# Reading a ferredoxin surface through a nanobody: what would you predict?

Target, ferredoxin from Sediminispirochaeta: MEFRFLLNGKAVTVNAAPEQMLINVLRNFFHIASVRRGCEGGLCGICSVLVDGVPIQSCLVPMFRTPGADIITEEGLREKGEYKDLLAAFAEADYHPCDYCRPSTMLIAYSILERSLEPKEAEILDAFSGKSCSCTDPEKIVKAIRSAGRIIKGHLRA

Starting binder, a nanobody: EVQLQASGGGFVQPGGSLRLSCAASGYTDDIVYMGWFRQAPGKEREFVSAINSLNPDSTYYADSVKGRFTISRDNSKNTVYLQMNSLRAEDTATYYCAPKFGFGFIRTASDYDYWGQGTQVTVSS

Backbone model:
């Protein structure tokens, strides 16, 4: 069955079984390495991508739900200036997610900042509530994302 | 290259309604979103609404217009509409439509290109 959607800002088409999970299509057909396999039951959150601006666990998204979807992975985000701003903010907050968790962490951070460059602490913590990993430090995450908001806001005003 | 023409503005009393149109022409194949922005005198352009080019049900609204404004597009996918209901004095502005190519911040004017002429909406008693 043919599915057409947006992947990192470009329209793509794939033939897949309607019940096949998005993570498998992204990794095997499009070779998207940043989408990590984890628990595959919705518990860990490391398979997350942005679907229409919302962090969604790609291991739980069947292909029949993808027509017209706006899907963003870390590979696409790396091309944006906001990615460099996030990296600078993480360094400033001494927050260093591991290579396995970094892609989903960056995408969640991006989704928060797209909604607001001055996010409240509760909004940040809620967005990360679906991730379980030992490299998650809530104090540093809050600091990092608020710092990123200030940096991005400064670039938009300049 | 793409061209966008906004129309349908006018003078209306508070509580009234207007429907804006945005017709797209030229090369439209790579448009990801169509966005509406507005600018009052002396202020920066602010986000109003956006609609996905592939999925008309994927829509975004500024908090200030949510529940009052509805973005839609026709089946040809060349024209986008903004239905504005329950208009208030603070909705007075020049309204612009613009395309967005590629992904990025949907609510940020700097991520949109090819700003055409706007259409004036004036809400006054």
């Amino acid at each position: 069955m043919e599915f057409r959607f947006l992947l990192n800002g470009k329209a793509v088409t794939v033939n897949a079984a309607p019940e096949q999970m998005l993570i498998n299509v992204l990794r095997n057909f499009f070779h998207i390495a940043s989408v990590r396999r984890g628990c595959e039951g919705g518990l860990c959150g490391i398979c997350s991508v942005l679907v229409d601006g919302v962090p969604i666990q790609s291991c739980l998204v069947p292909m029949f739900r993808t027509p017209g979807a706006d899907i963003i992975t870390e590979e696409g985000l790396r091309e944006k200036g906001e990615y460099k701003d996030l990296l600078a903010a993480f360094a400033e907050a001494d927050y260093h997610p591991c290579d396995y968790c970094r892609p989903s962490t960056m995408l969640i951070a991006y989704s928060i900042l797209e909604r607001s460059l001055e996010p409240k602490e509760a909004e940040i913590l809620d967005a990360f509530s679906g991730k379980s990993c030992s490299c998650t430090d809530p104090e540093k995450i809050v600091k990092a994302i608020r710092s990123a908001g200030r940096i991005i806001k400064g670039h938009l005003r300049a | 290259e793409v061209q966008l023409q906004a129309s349908g503005g006018g003078f209306v009393q508070p509580g009234g309604s207007l429907r804006l149109s945005c017709a797209a022409s030229g090369y439209t194949d790579d448009i990801v979103y169509m966005g509406w922005f507005r600018q009052a005198p002396g202020k920066e352009r602010e986000f109003v609404s956006a609609i996905n080019s592939l999925n008309p049900d994927s829509t975004y609204y500024a908090d200030s217009v949510k529940g009052r404004f509805t973005i839609s597009r026709d089946n040809s996918k060349n024209t986008v509409y903004l239905q504005m209901n329950s208009l208030r004095a603070e909705d007075t502005a020049t309204y612009y439509c613009a395309p967005k190519f590629g992904f990025g911040f949907i609510r940020t004017a700097s991520d949109y290109d090819y700003w055409g002429q706007g259409t004036q909406v004036t809400v006054s008693s």

## The site and the starting interface

Ferredoxins are iron–sulfur proteins that carry electrons. Everything here, from the structures to the verdicts on binding, is computed; nothing has been measured in a laboratory. Residues are numbered sequentially along each chain, not by an antibody scheme.

The target surface mixes greasy patches with charge. F5 and L6 lie on a strand, next to a loop holding N8 and G9. Another loop brings D52, G68 and D70. Helices supply L77, E82, Y110, L113, E114, I152 and L156, with K80 close by.

On the binder, Y33 in CDR1 hydrogen-bonds to target D70, and L54 in CDR2 rests on target F5 and L6. The long CDR3 covers most of the rest: F103 and F105 sit against the helices, and R107 forms a salt bridge with target E114.

Each step mutates the current lead, meaning the best design so far. Try to answer before reading the result.

## The CDR3 loop and its neighbors

Step 1 is F103H, in CDR3. F103 packs against target N8, I72, G76, L77, K80 and Y110, while its backbone hydrogen-bonds to K80. Which better describes the F103H variant: a stronger binder than the current lead, or a weaker one?

Result: Neither; it is predicted to bind about equally well, and the current lead stays as it was. H103 keeps the backbone bond to K80, and its side chain hydrogen-bonds to the backbones of N8 and G76, but contact with L77 and Y110 goes. Histidine is both polar and aromatic, so new polar contacts probably offset the lost greasy ones.

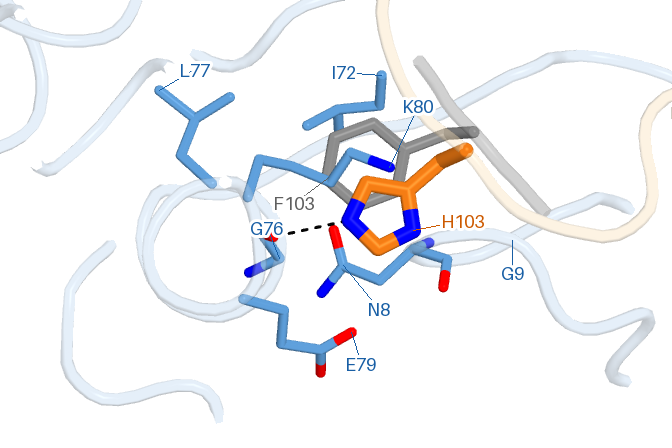
Close-up of F103H, with the old side chain in gray, the new one in orange and target residues including N8, G76, L77 and K80 in blue. The close-ups each come from a single predicted structure, whose polar contacts are dashed; some don't hold up in repeat predictions, and the text doesn't count them.

Step 2 is V32Y + N52R + F105I. V32 (CDR1) lies at the edge of target L6 and G9, and N52 (CDR2) is near L6, G68 and D70. F105 (CDR3) packs on E82, Y110, L113, E114 and I152, and its backbone bonds to Y110. True or false: with V32Y + N52R + F105I, the binder no longer binds the target as well as the current lead.

Result: True; it is predicted to bind far less well, so none of the three is kept. The model finds no placement it trusts, which leaves no new contacts to read and no way to tell which mutation matters most.

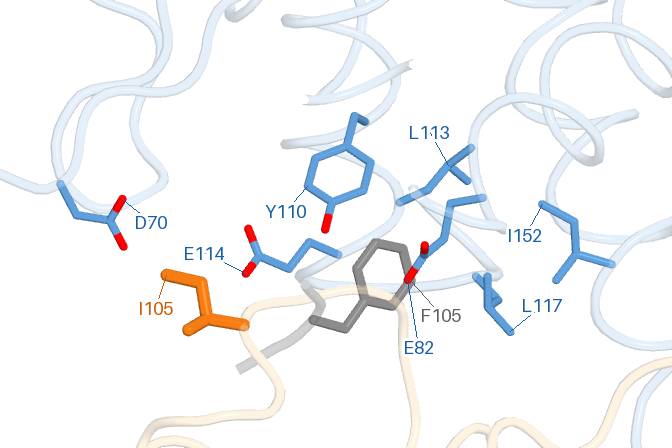
Close-up of F105I, with target residues including E82, Y110, L113 and I152.

Step 3 is G102A + T108V, both in CDR3. G102 has only marginal contact with target G9, and T108 packs on L156. Does G102A + T108V help or hurt?

Result: Hurts, and by a large margin in the prediction; the current lead stands. Both changes are small, and the old contacts don't explain so big a drop. Again the new complex has no reliable pose.

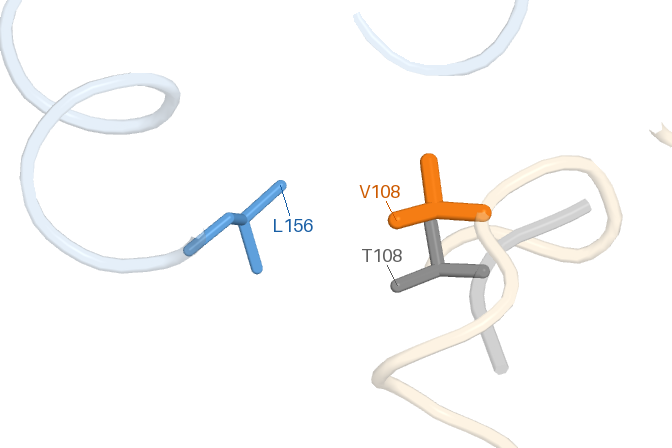
Close-up of T108V, with target residue L156.

Step 4 is G104R, in CDR3. G104 has no side chain and just reaches target K80 and Y110. Which better describes the G104R variant: a stronger binder than the current lead, or a weaker one?

Result: A weaker one, far weaker by prediction, and G104 stays. No dependable pose emerges. Arginine is large and positively charged, so it is probably unwelcome beside the positive K80.

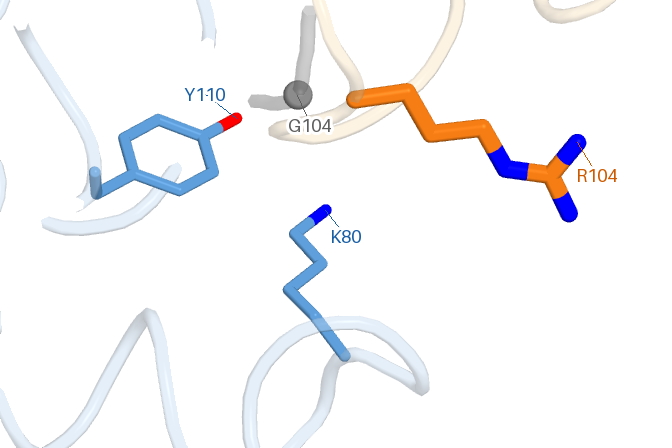
Close-up of G104R, with target residues K80 and Y110.

## CDR1 beside the CDR3 tip

Step 5 is V32N + F103H. V32 (CDR1) only skims target L6 and G9; F103 (CDR3) packs on N8, I72, G76, L77, K80 and Y110. True or false: with V32N + F103H, the binder no longer binds the target as well as the current lead.

Result: False; it is predicted to bind better, and both mutations carry forward. N32 packs on L6 and hydrogen-bonds to the backbone of G9. H103 bonds to the backbones of N8 and G76, as in step 1, and binder N52 now bonds to the backbone of G68. Since F103H alone made little difference, the polar N32 probably contributes, though V32N isn't tested by itself.

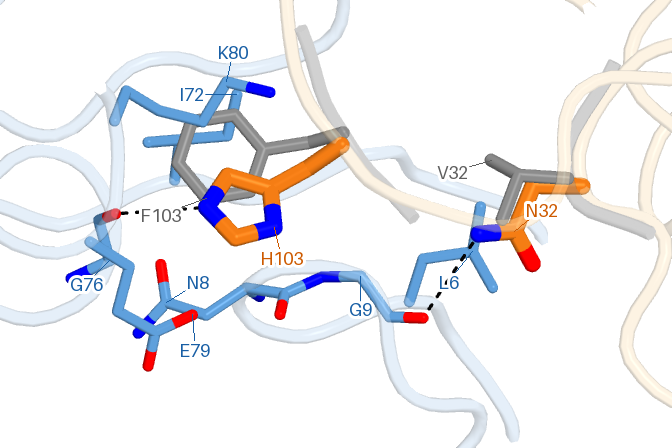
Close-up of V32N + F103H, with target residues including L6, N8, G9, G76 and K80.

Step 6 is T108Y, in CDR3. T108 packs on target L156 alone. Does T108Y help or hurt?

Result: Helps, according to the prediction, and Y108 joins the current lead. It packs on E114, L117 and L156, and its side chain hydrogen-bonds to the backbone of L113. Tyrosine is larger than threonine and still polar at its tip, which likely lets it cover more of this patch.

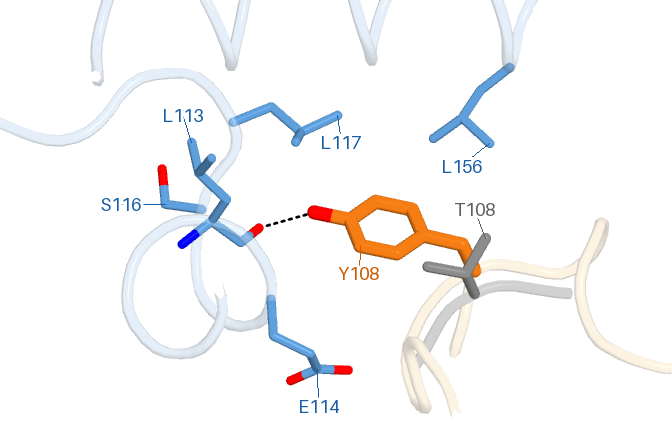
Close-up of T108Y, with target residues including L113, E114, L117 and L156.

Step 7 is N32L + G104F + R107N. N32 (CDR1) packs on target L6 and G9 and bonds to the G9 backbone. In CDR3, G104 sits at the margin of I72, K80 and Y110, while R107 forms a salt bridge with E114 and a backbone hydrogen bond to it. Which better describes the N32L + G104F + R107N variant: a stronger binder than the current lead, or a weaker one?

Result: A weaker one, with a large predicted loss; all three are dropped. The pose is uncertain, so blame can't be divided. One likely factor is that asparagine is uncharged and cannot replace arginine's salt bridge to E114.

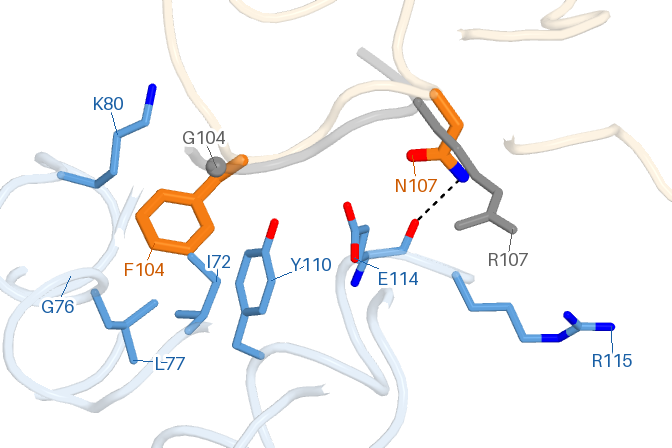
Close-up of G104F + R107N, with target residues including K80, Y110 and E114.

Step 8 is Y33L, in CDR1. Y33 packs on target D70 and hydrogen-bonds to it. True or false: with Y33L, the binder no longer binds the target as well as the current lead.

Result: True; it is predicted to bind far less well, and Y33 remains. The model can't place the variant with confidence. Leucine has no polar group to hydrogen-bond with D70, a likely reason for the loss.

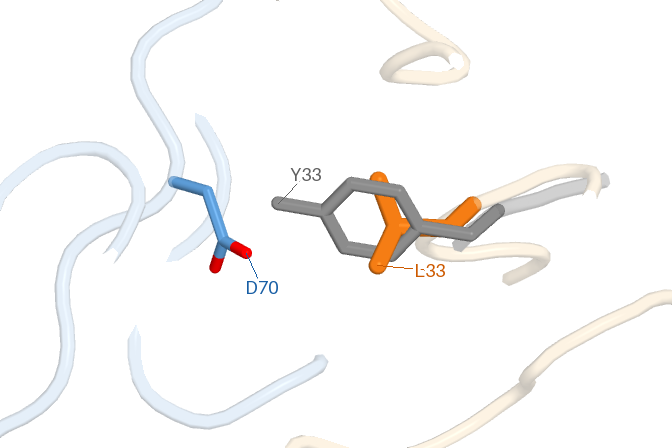
Close-up of Y33L, with target residue D70.

Step 9 is N55Y + H103Y. N55 (CDR2) packs on target G68. H103 (CDR3) packs on N8, G9, I72, G76, E79 and K80, with side-chain bonds to the backbones of N8 and G76. Does N55Y + H103Y help or hurt?

Result: Hurts, severely in the prediction, and the current lead is unchanged. No trustworthy pose is left to compare. The contacts don't show which tyrosine is at fault.

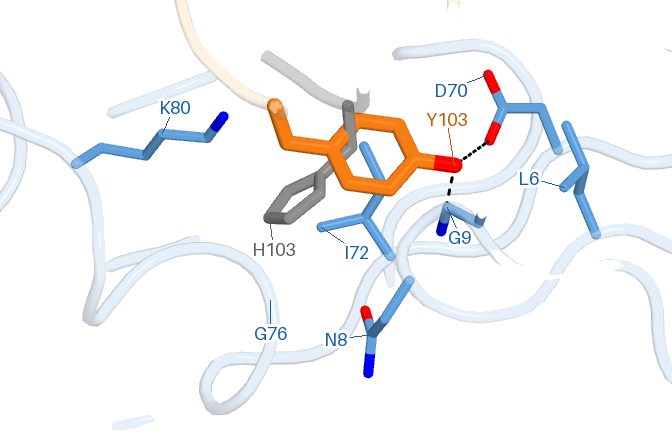
Close-up of H103Y, with target residues including N8, G9, G76 and K80.

Step 10 is N32S, in CDR1. N32 packs on target L6 and G9 and hydrogen-bonds to the G9 backbone. Which better describes the N32S variant: a stronger binder than the current lead, or a weaker one?

Result: A weaker one, by prediction, so N32 is retained. S32 only grazes L6 and G9 and makes no hydrogen bond; binder Y108 also loses its packing on E114. Serine is shorter than asparagine, which probably costs it the reach.

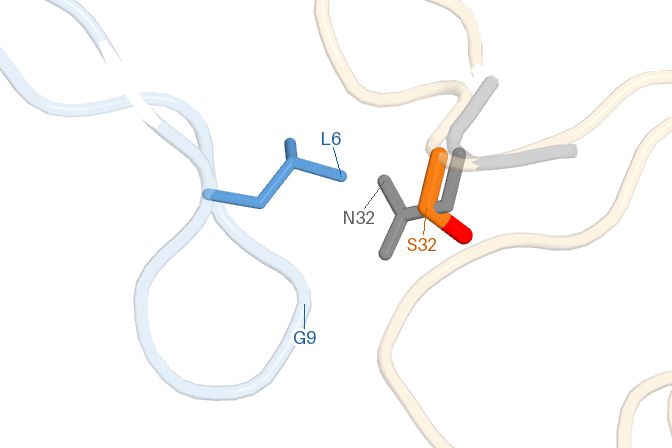
Close-up of N32S, with target residues L6 and G9.

Step 11 is N32Y + G102D + H103L. N32 (CDR1) contacts target L6 and G9, and G102 (CDR3) is marginal to G9. H103 (CDR3) packs around N8, G76 and K80, with side-chain bonds to the backbones of N8 and G76. True or false: with N32Y + G102D + H103L, the binder no longer binds the target as well as the current lead.

Result: False; the prediction puts it about level, and the current lead keeps its place. Y32 packs on L6, G9 and D70 and hydrogen-bonds to D70, while L103 packs on N8, I72, G76 and L77. D102 makes only slight contact, near K80. Elsewhere Y60 loses its bond to the D52 backbone and S58 gains one to D52. Polar and greasy contacts are exchanged, and the sum is probably close to even.

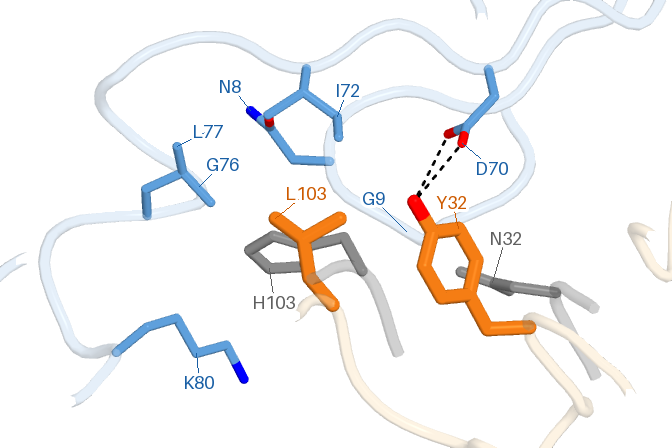
Close-up of N32Y + H103L, with target residues including N8, G9, D70, L77 and K80.

## The helix-facing side of CDR3

Step 12 is F105I + R107L + Y108S, all in CDR3. F105 packs on target E82, Y110, L113 and E114, R107 pairs with E114, and Y108 covers E114, L117 and L156. Does F105I + R107L + Y108S help or hurt?

Result: Hurts, with a large predicted loss, and the trio is discarded. The model commits to no pose. Leucine carries no charge to pair with E114, a plausible part of the loss, but the three effects can't be separated.

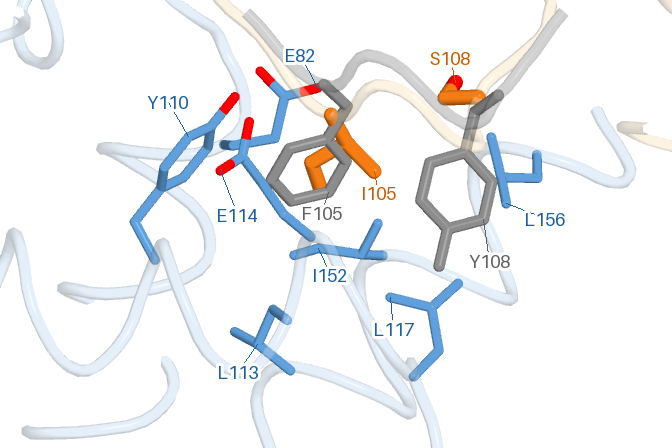
Close-up of F105I + Y108S, with target residues including E82, Y110, E114 and L156.

Step 13 is Y33F + F105L + Y108L. Y33 (CDR1) bonds to target D70; in CDR3, F105 packs on E82, Y110, L113 and E114, and Y108 packs on E114, L117 and L156 and bonds to the L113 backbone. Which better describes the Y33F + F105L + Y108L variant: a stronger binder than the current lead, or a weaker one?

Result: A weaker one, again far weaker in the prediction; nothing is carried forward. The pose is unreliable. Y33F and Y108L both remove a hydroxyl group, so lost hydrogen bonds may contribute.

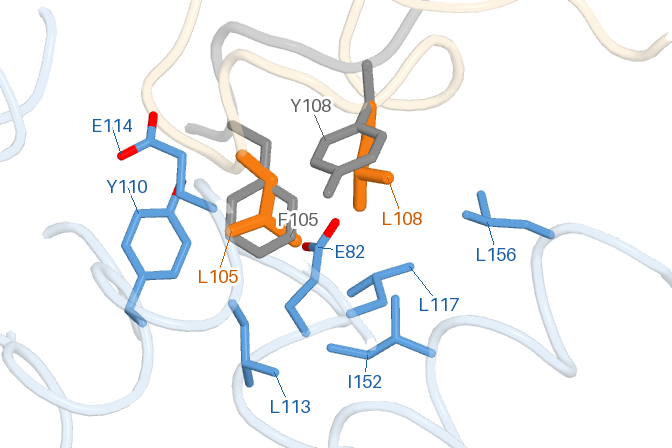
Close-up of F105L + Y108L, with target residues including E82, Y110, L113 and L156.

Step 14 is L54V + N55Q + Y108G. In CDR2, L54 packs on target F5, L6 and G68, and N55 on G68. Y108 (CDR3) covers E114, L117 and L156. True or false: with L54V + N55Q + Y108G, the binder no longer binds the target as well as the current lead.

Result: True; it is predicted to bind far less well, and the current lead holds. No pose can be relied on. Glycine has no side chain to replace tyrosine's contacts, which may matter, but the CDR2 mutations could also be responsible.

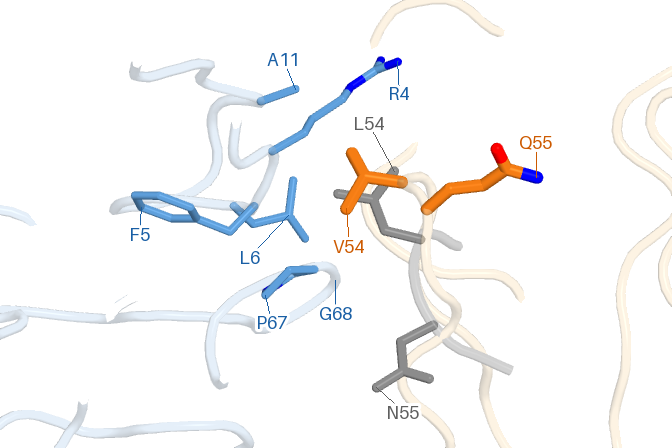
Close-up of L54V + N55Q, with target residues including F5, L6 and G68.

Step 15 is N52F + F105V + Y108W. N52 (CDR2) lies at the margin of target L6, D52, G68 and D70. In CDR3, F105 packs on E82, Y110, L113 and E114, and Y108 on E114, L117 and L156. Does N52F + F105V + Y108W help or hurt?

Result: Hurts, and the predicted drop is large; none is kept. Here the new contacts are visible. F52 packs on L6, G68, A69 and D70, but V105 loses E82 and L113, and W108 moves to E82, I152 and L156 without the bond to L113. Valine is smaller than phenylalanine and likely covers less, though the three changes aren't separated.

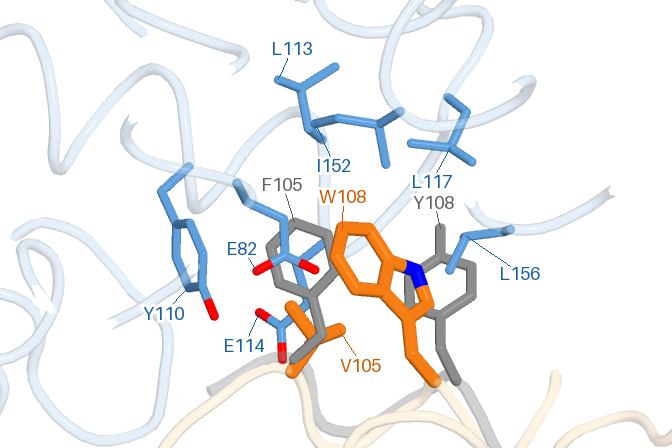
Close-up of F105V + Y108W, with target residues including E82, L113, E114 and L156.

## CDR2 and the outer edge of CDR3

Step 16 is L54F, in CDR2. L54 packs on target F5, L6 and G68. Which better describes the L54F variant: a stronger binder than the current lead, or a weaker one?

Result: A weaker one, by prediction, and L54 stays. F54 packs on R4, L6 and A11 instead, giving up F5 and G68. The bulkier ring probably doesn't fit where leucine sat.

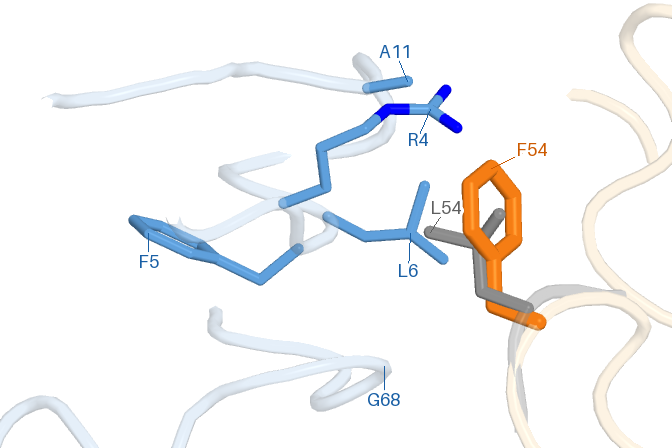
Close-up of L54F, with target residues including R4, F5, L6 and G68.

Step 17 is F101L + S110F + D113A, all in CDR3. F101 is marginal to target G9, S110 is marginal to L156, and D113 has no steady contact. True or false: with F101L + S110F + D113A, the binder no longer binds the target as well as the current lead.

Result: False; it is predicted to bind better, and all three mutations carry forward. F110 packs on E82, I152 and L156, while L101 and A113 make no steady contact. A large greasy side chain suits I152 and L156, so F110 is the likeliest contributor, but the three aren't tested apart.

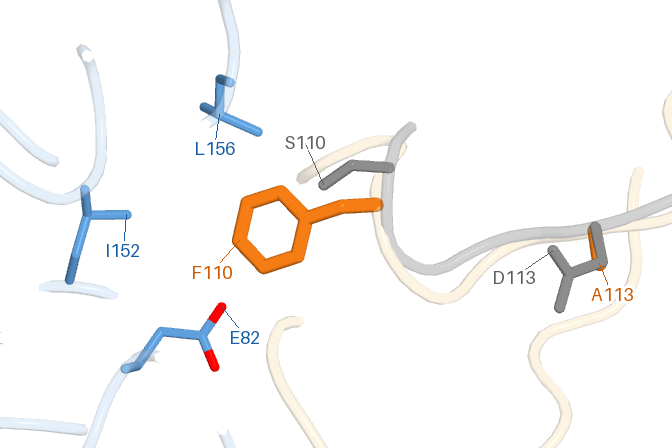
Close-up of S110F + D113A, with target residues E82, I152 and L156.

Step 18 is S58T, in CDR2. S58 sits at the edge of target D52. Does S58T help or hurt?

Result: Hurts, in the prediction, so S58 stays. T58 is still only marginal to D52. Binder N52 loses its bond to the G68 backbone, while Y108 gains one to the L113 backbone. That exchange doesn't clearly explain the loss.

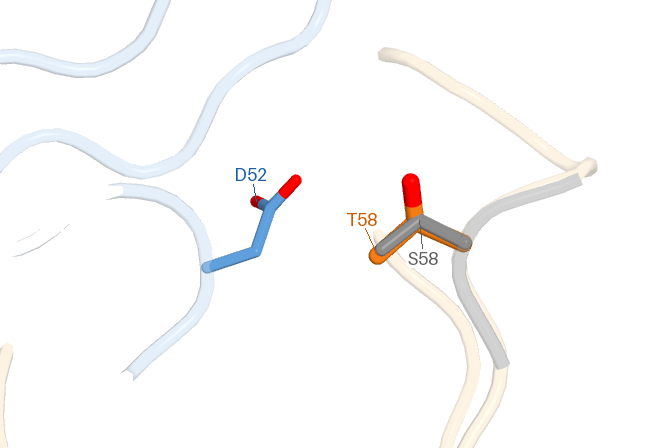
Close-up of S58T, with target residue D52.

## The final lead and what this target wants

The best design overall is the lead from step 17, carrying V32N, F103H, T108Y, F101L, S110F and D113A. It is predicted to bind far better than the starting binder, in a confidently modeled pose.

Final binder: EVQLQASGGGFVQPGGSLRLSCAASGYTDDINYMGWFRQAPGKEREFVSAINSLNPDSTYYADSVKGRFTISRDNSKNTVYLQMNSLRAEDTATYYCAPKLGHGFIRYAFDYAYWGQGTQVTVSS

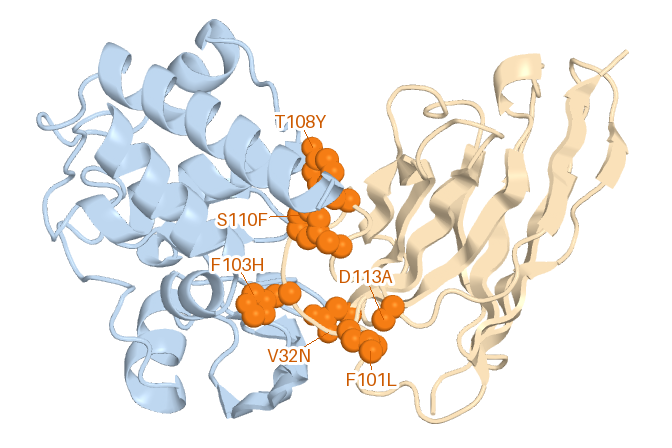
The whole final complex, with the target in pale blue, the binder in pale orange and the side chains that differ from the start as orange spheres.

The predictions favor a polar side chain at 32 that reaches the G9 backbone: asparagine beats serine directly, while tyrosine holds level only alongside other mutations. At 33 they favor tyrosine, which hydrogen-bonds to D70; leucine alone is far worse. In CDR2, leucine at 54 is preferred to phenylalanine, and serine at 58 to threonine.

Position 103 is more forgiving. Phenylalanine and histidine rank about equally, and leucine is tolerated in company. Glycine at 104 looks important, since arginine alone is very costly.

Toward the helices, tyrosine at 108 improves on threonine. Phenylalanine at 105 and arginine at 107, paired with E114, look worth keeping: every variant that replaces either does far worse, though always with other mutations. A large greasy residue at 110 is promising against I152 and L156, but its share of the gain is unproven.

What to avoid, then, is bulk or positive charge at 104 beside K80, loss of the polar group facing D70, and, more tentatively, trimming 105 or removing the charge that meets E114.